The target is the sulfur carrier protein ThiS from Prevotellaceae.

Target sequence: MAQIIVNDEKQEVTLPLTLAELIKINKVFQPEMVTIQVNEDFVEREDYEKIQLKEGDRVDFLYFMGGGAC

Starting minibinder sequence: SPEARREALKAKLQKQIRKQARFSVRMLKKMGKLPDPNSPGAMAKLKADLRRDSLLFFEQAKIKHPGAGDPSLQEELFDFLLATMKELIRNA

All structures and binding outcomes here are computed predictions, not measurements.

## Mutant 1: F23L

Problem: Does F23L, in the binder's first helix, compromise predicted binding relative to the starting design?

Solution: No, it is a predicted improvement. Like the phenylalanine before it, Leu23 packs against target Leu62. Binder Met27 gains contact with target Met65, while binder Ile17 loses target Phe64 and binder Asp53 loses two backbone hydrogen bonds. The smaller hydrophobic side chain may fit better against this target strand. The mutant becomes the incumbent, the best design so far.

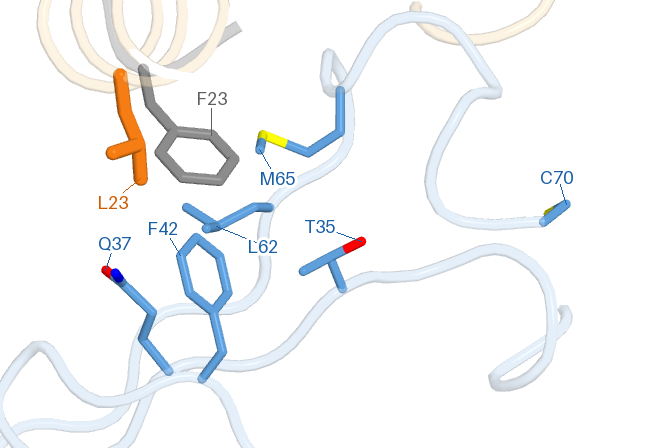
F23L near target Phe42, Leu62 and Met65, with the old side chain gray, the new one orange and target residues blue. Dashes in these pictures mark polar contacts in a single prediction; a bond that most other predictions lack is treated as absent in the text.

## Mutant 2: L46F

Problem: Would the L46F mutant, altered in the second helix, outcompete the incumbent for the target?

Solution: No, it is predicted to lose. Neither side chain at position 46 touches the target steadily, so any effect is probably indirect. Binder Ile17 and Ser24 gain packing on target Phe64, but binder Lys12 loses a salt bridge to target Glu9. Leu46 stays.

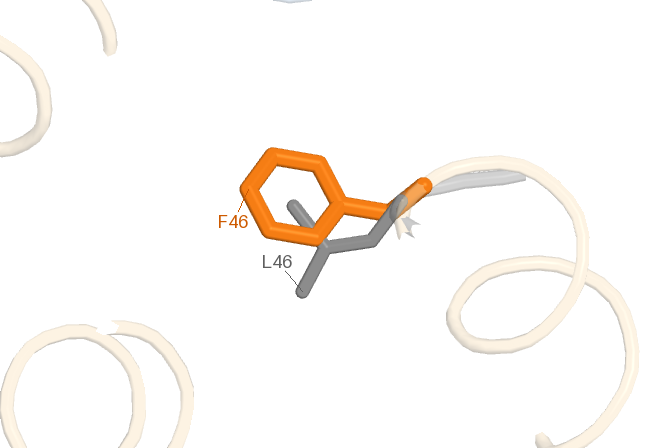
L46F, with no target residue near enough to draw.

## Mutant 3: D49N

Problem: Choose one label for D49N, in the second helix: beneficial, detrimental or neutral.

Solution: Detrimental, by prediction. The replacement removes a negative charge with little change in size, but neither residue holds a steady target contact here. The salt bridge from binder Lys12 to target Glu9 again disappears, though the local contacts offer no explanation. Asp49 is retained.

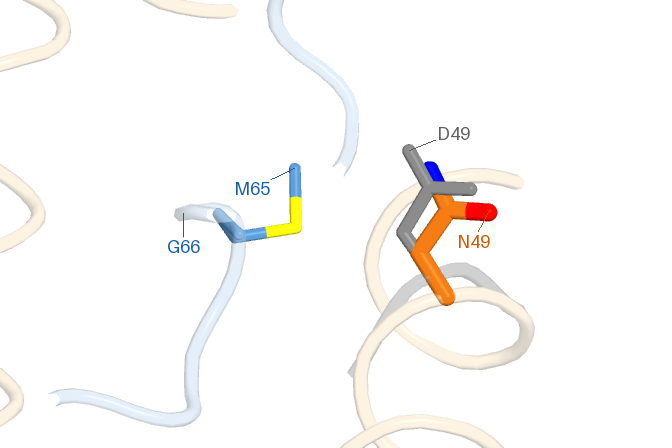
D49N beside target Met65 and Gly66.

## Mutant 4: Q20N

Problem: Does Q20N, in the first helix, compromise predicted binding relative to the incumbent?

Solution: No, modelled binding improves. Asn20 keeps the glutamine's hydrogen bonds to the backbone of target Phe61 and Tyr63 and its packing on Phe64, while giving up Leu62. Binder Ile17 and Ser24 gain target Phe64, and binder Leu23 reaches target Asp60, although binder Lys19 loses its salt bridge to that aspartate. An amide one carbon shorter may let the helix settle closer with the same backbone bonds. The incumbent is now F23L+Q20N.

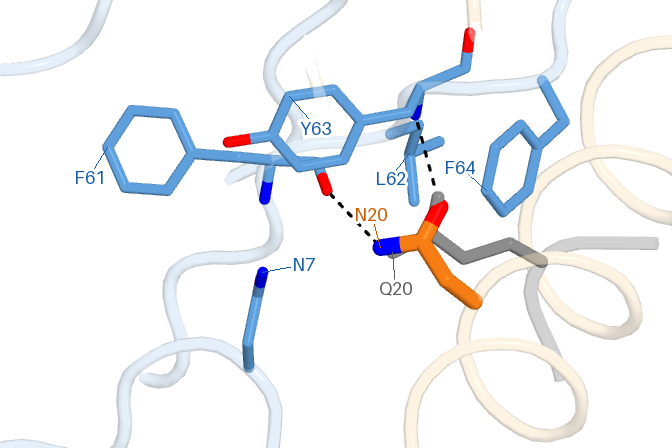
Q20N among target Phe61, Leu62, Tyr63 and Phe64.

## Mutant 5: L46F

Problem: Would L46F, now added to F23L+Q20N, outcompete the incumbent?

Solution: Yes, it is predicted to win. Position 46 still has no steady target contact, and the other contacts are unchanged, so the interface does not explain the gain. The reversal from mutant 2 suggests that a replacement's effect can depend on its background. The incumbent becomes F23L+Q20N+L46F.

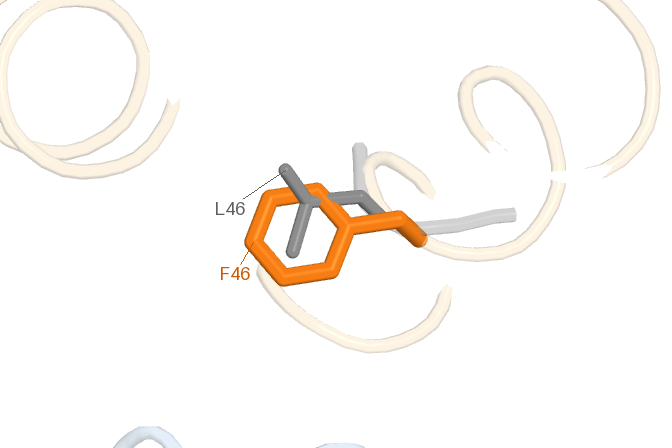
L46F, with no target residue within drawing range.

## Mutant 6: L56M

Problem: Is L56M, in the second helix, beneficial, detrimental or neutral?

Solution: Detrimental in the model. Leu56 nestles against target Phe29, Gln30, Met33 and Tyr63, whereas methionine keeps only Phe29 and Met33. Both are hydrophobic, but the branched leucine probably matches this patch better than a flexible, unbranched chain. The replacement is dropped.

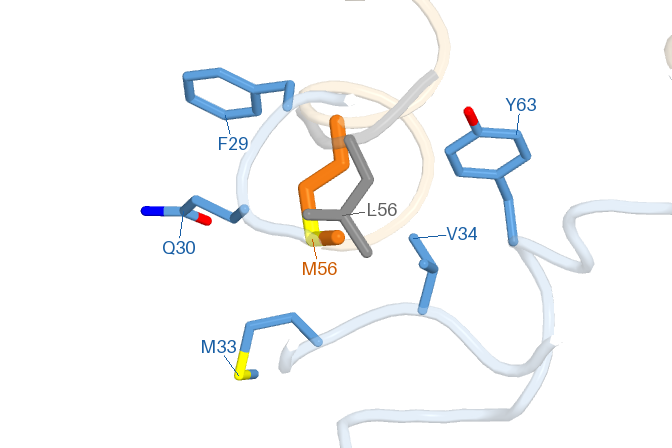
L56M facing target Phe29, Gln30, Met33 and Tyr63.

## Mutant 7: D53S

Problem: Does D53S, in the second helix, compromise predicted binding?

Solution: No, it roughly matches the incumbent. Asp53 packs on target Phe64 and accepts hydrogen bonds from the backbone of Met65, Gly66 and Gly67. Serine trades all this for a bond to the backbone of target Tyr63. The aspartate's network looks important but appears replaceable by another small polar group. With no clear gain, Asp53 stays.

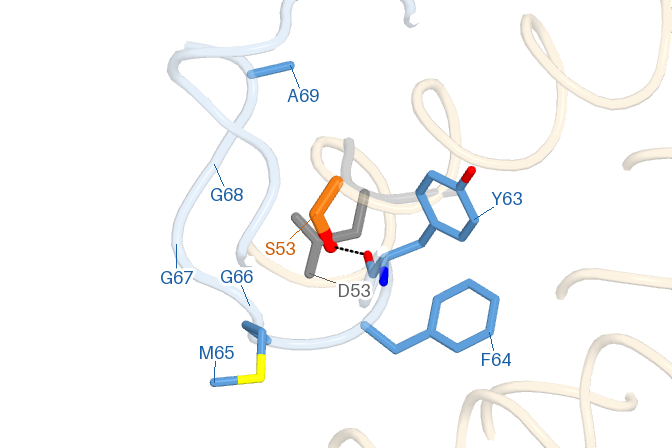
D53S alongside the target stretch from Tyr63 to Ala69.

## Mutant 8: Q16K

Problem: Would Q16K, in the first helix, outcompete the incumbent?

Solution: Plausibly not; they look evenly matched in the prediction. Gln16 only grazes target Glu9, while lysine forms a salt bridge with it. Elsewhere, binder Asp53 loses its bond to the backbone of target Met65. That loss, or the cost of stripping water from two charges, may offset the new pairing. Gln16 is kept.

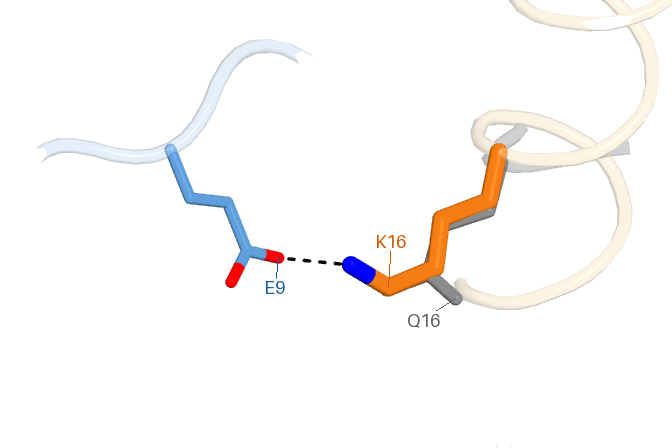
Q16K next to target Glu9.

## Mutant 9: N20Y

Problem: Choose one label for N20Y, in the first helix: beneficial, detrimental or neutral.

Solution: Detrimental, with a large predicted loss. Tyrosine keeps the backbone bond to target Phe61 but loses the one to Tyr63, and its packing moves off Phe64 to take in Leu62 and Met65. The binder shifts on the target, and its Ile17 also loses target Phe64. Since asparagine beats glutamine and tyrosine fares badly, this site seems to suit a compact polar side chain. Asn20 remains.

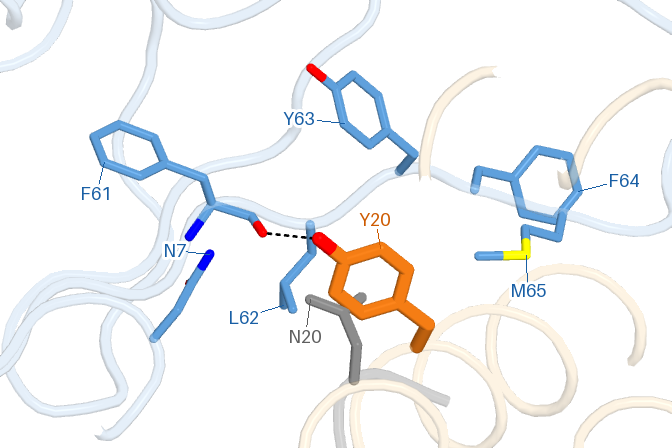
N20Y near target Asn7 and the stretch from Phe61 to Met65.

## Mutant 10: L50P

Problem: Does L50P, in the second helix, compromise predicted binding relative to the incumbent?

Solution: No, the two come out about level. Leu50 packs on target Phe64, and proline makes no steady contact. Proline usually strains a helix, so the tolerance is surprising. New packing of binder Ala21 on target Phe64 may compensate, or Leu50 may simply contribute little. The incumbent stands.

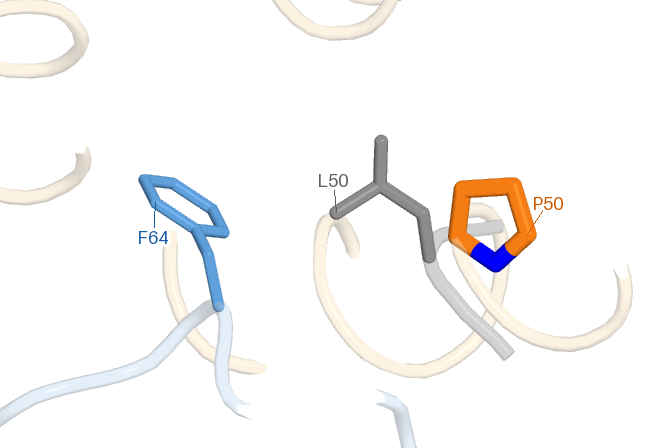
L50P beside target Phe64.

## Mutant 11: K19F

Problem: Would the K19F mutant, altered in the first helix, outcompete the incumbent?

Solution: No, it is predicted to lose by a wide margin. Lys19 lies against target Asp8 and forms a salt bridge with it, whereas phenylalanine merely brushes target Asp60 and Leu62. Binder Met27 also loses target Gln37 and Leu62. An uncharged ring probably suits this acidic patch poorly, leaving the aspartate without its partner. Lys19 stays.

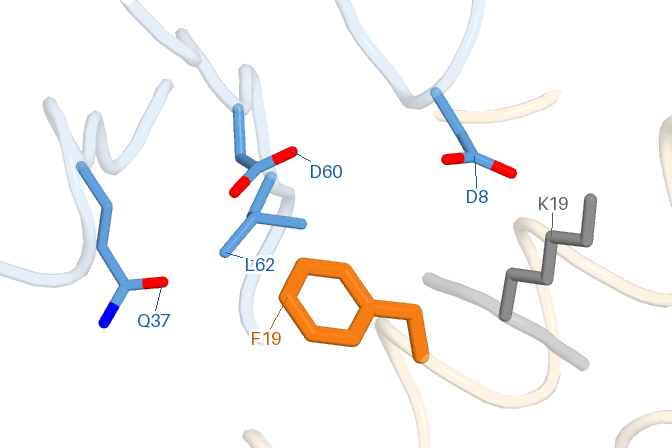
K19F near target Asp8, Gln37, Asp60 and Leu62.

## Mutant 12: L56F

Problem: Which label fits L56F, in the second helix: beneficial, detrimental or neutral?

Solution: Detrimental, as computed. Phenylalanine touches the same target residues as leucine, namely Phe29, Gln30, Met33 and Tyr63, so the contacts alone do not account for the loss. Taken with L56M, the result suggests that leucine's shape matters as well as its hydrophobicity. Leu56 is retained.

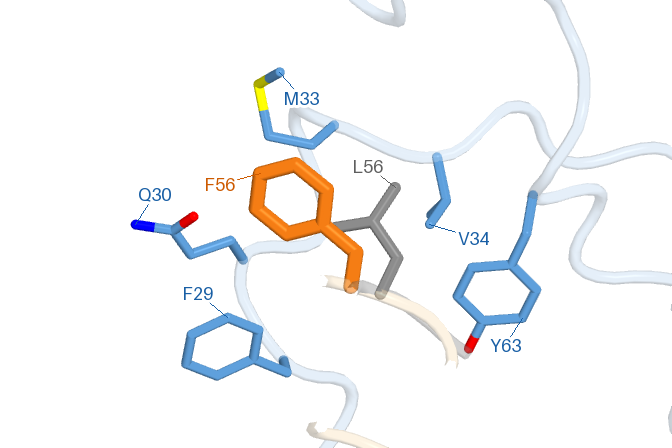
L56F against target Phe29, Gln30, Met33 and Tyr63.

## Mutant 13: R52I

Problem: Does R52I, in the second helix, compromise predicted binding?

Solution: No, it is about equal to the incumbent. Arg52 has only a glancing contact with target Gly67, and isoleucine has no steady one. Neither charge nor length seems to count for much at this fringe position. The replacement is not carried forward.

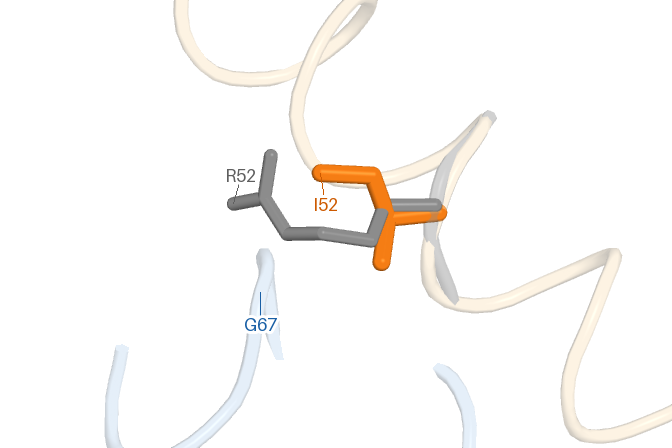
R52I near target Gly67.

## Mutant 14: L50Y

Problem: Would L50Y, in the second helix, outcompete the incumbent?

Solution: Probably not; the prediction is close to a tie. Tyrosine preserves the leucine's packing on target Phe64, adds a hydrogen bond to that residue's backbone and reaches Gly66. Since proline removes contact and tyrosine adds it with similar results, position 50 appears permissive. Leu50 stays.

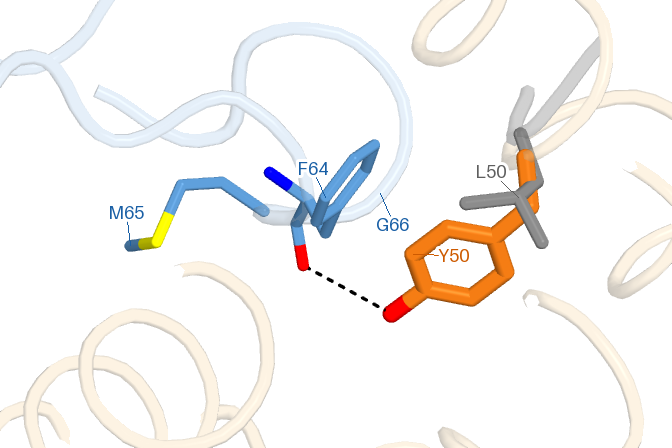
L50Y beside target Phe64, Met65 and Gly66.

## Mutant 15: K33F

Problem: Choose one label for K33F, in a binder loop: beneficial, detrimental or neutral.

Solution: Neutral, by prediction. Neither lysine nor phenylalanine engages the target steadily, so the aromatic ring apparently finds no surface to settle on. Binder Ile17 loses target Phe64 without evident cost. The incumbent is unchanged.

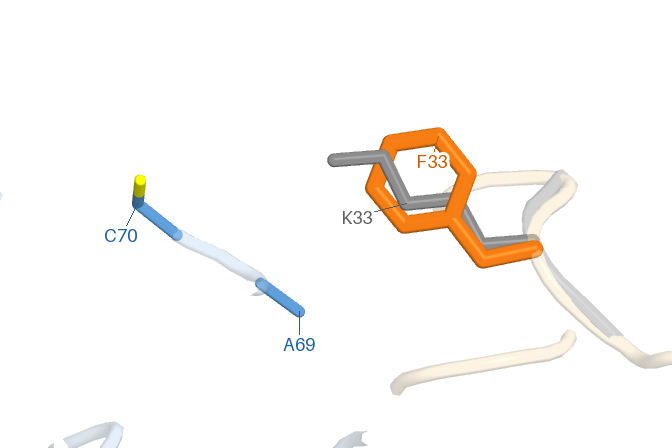
K33F near target Ala69 and Cys70.

## Mutant 16: K33R

Problem: Does K33R, in the same loop, compromise predicted binding relative to the incumbent?

Solution: No, it roughly matches it. Arginine keeps the positive charge and, like lysine, makes no lasting target contact. Keeping the charge and removing it give similar results, consistent with a position outside the interface. Lys33 stays.

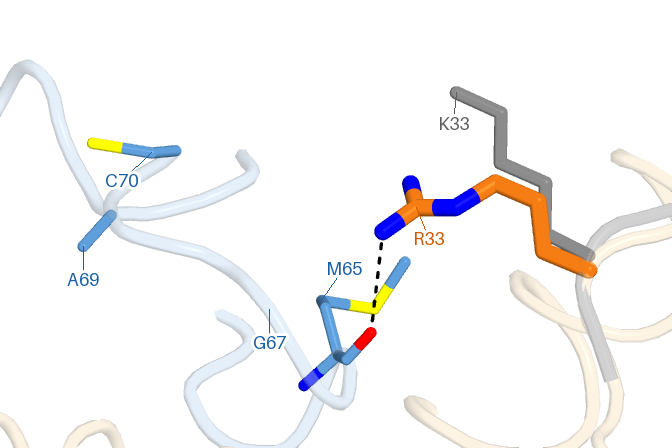
K33R near target Met65, Gly67, Ala69 and Cys70.

## What the target wants

The best design is F23L+Q20N+L46F. It is predicted to bind far better than the starting design, and its interface is modelled with confidence.

Final sequence: SPEARREALKAKLQKQIRKNARLSVRMLKKMGKLPDPNSPGAMAKFKADLRRDSLLFFEQAKIKHPGAGDPSLQEELFDFLLATMKELIRNA

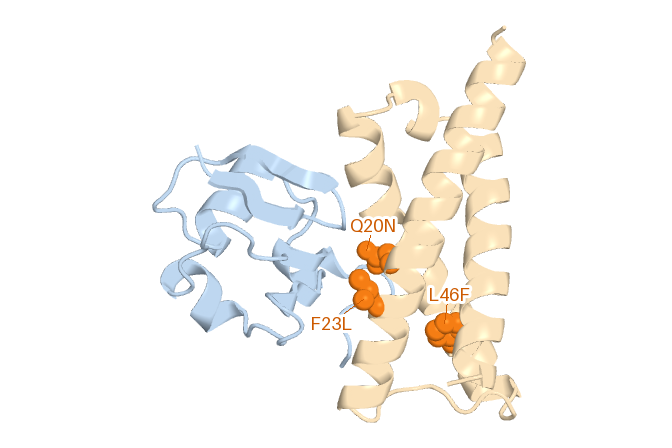
The whole final complex, with the target pale blue, the binder pale orange and the side chains that differ from the start as orange spheres.

The modelled interface centers on the target's Phe61 to Gly67 stretch. Target Phe64 is surrounded by binder residues from three helices, including Ile17, Phe57, Leu81 and Met85, while binder Met27 covers target Phe42, Leu62 and Met65. No mutant tests these hydrophobic positions directly.

On the binder's first helix, the predictions favor a positive charge at 19 opposite target Asp8, a short amide at 20 to bond with the backbone of target Phe61 and Tyr63, and leucine over phenylalanine at 23 against target Leu62. On the second, they favor leucine at 56 for the patch around target Phe29, Met33 and Tyr63, and accept aspartate or serine at 53. For reasons the contacts leave unclear, they also prefer aspartate to asparagine at 49, and phenylalanine at 46 once Asn20 is present.

Binder positions 16, 33, 50 and 52 tolerate the replacements tried, and added contacts there bring no clear predicted gain. The predictions argue against methionine or phenylalanine at 56, and most strongly against an aromatic ring in place of binder Lys19 or Asn20.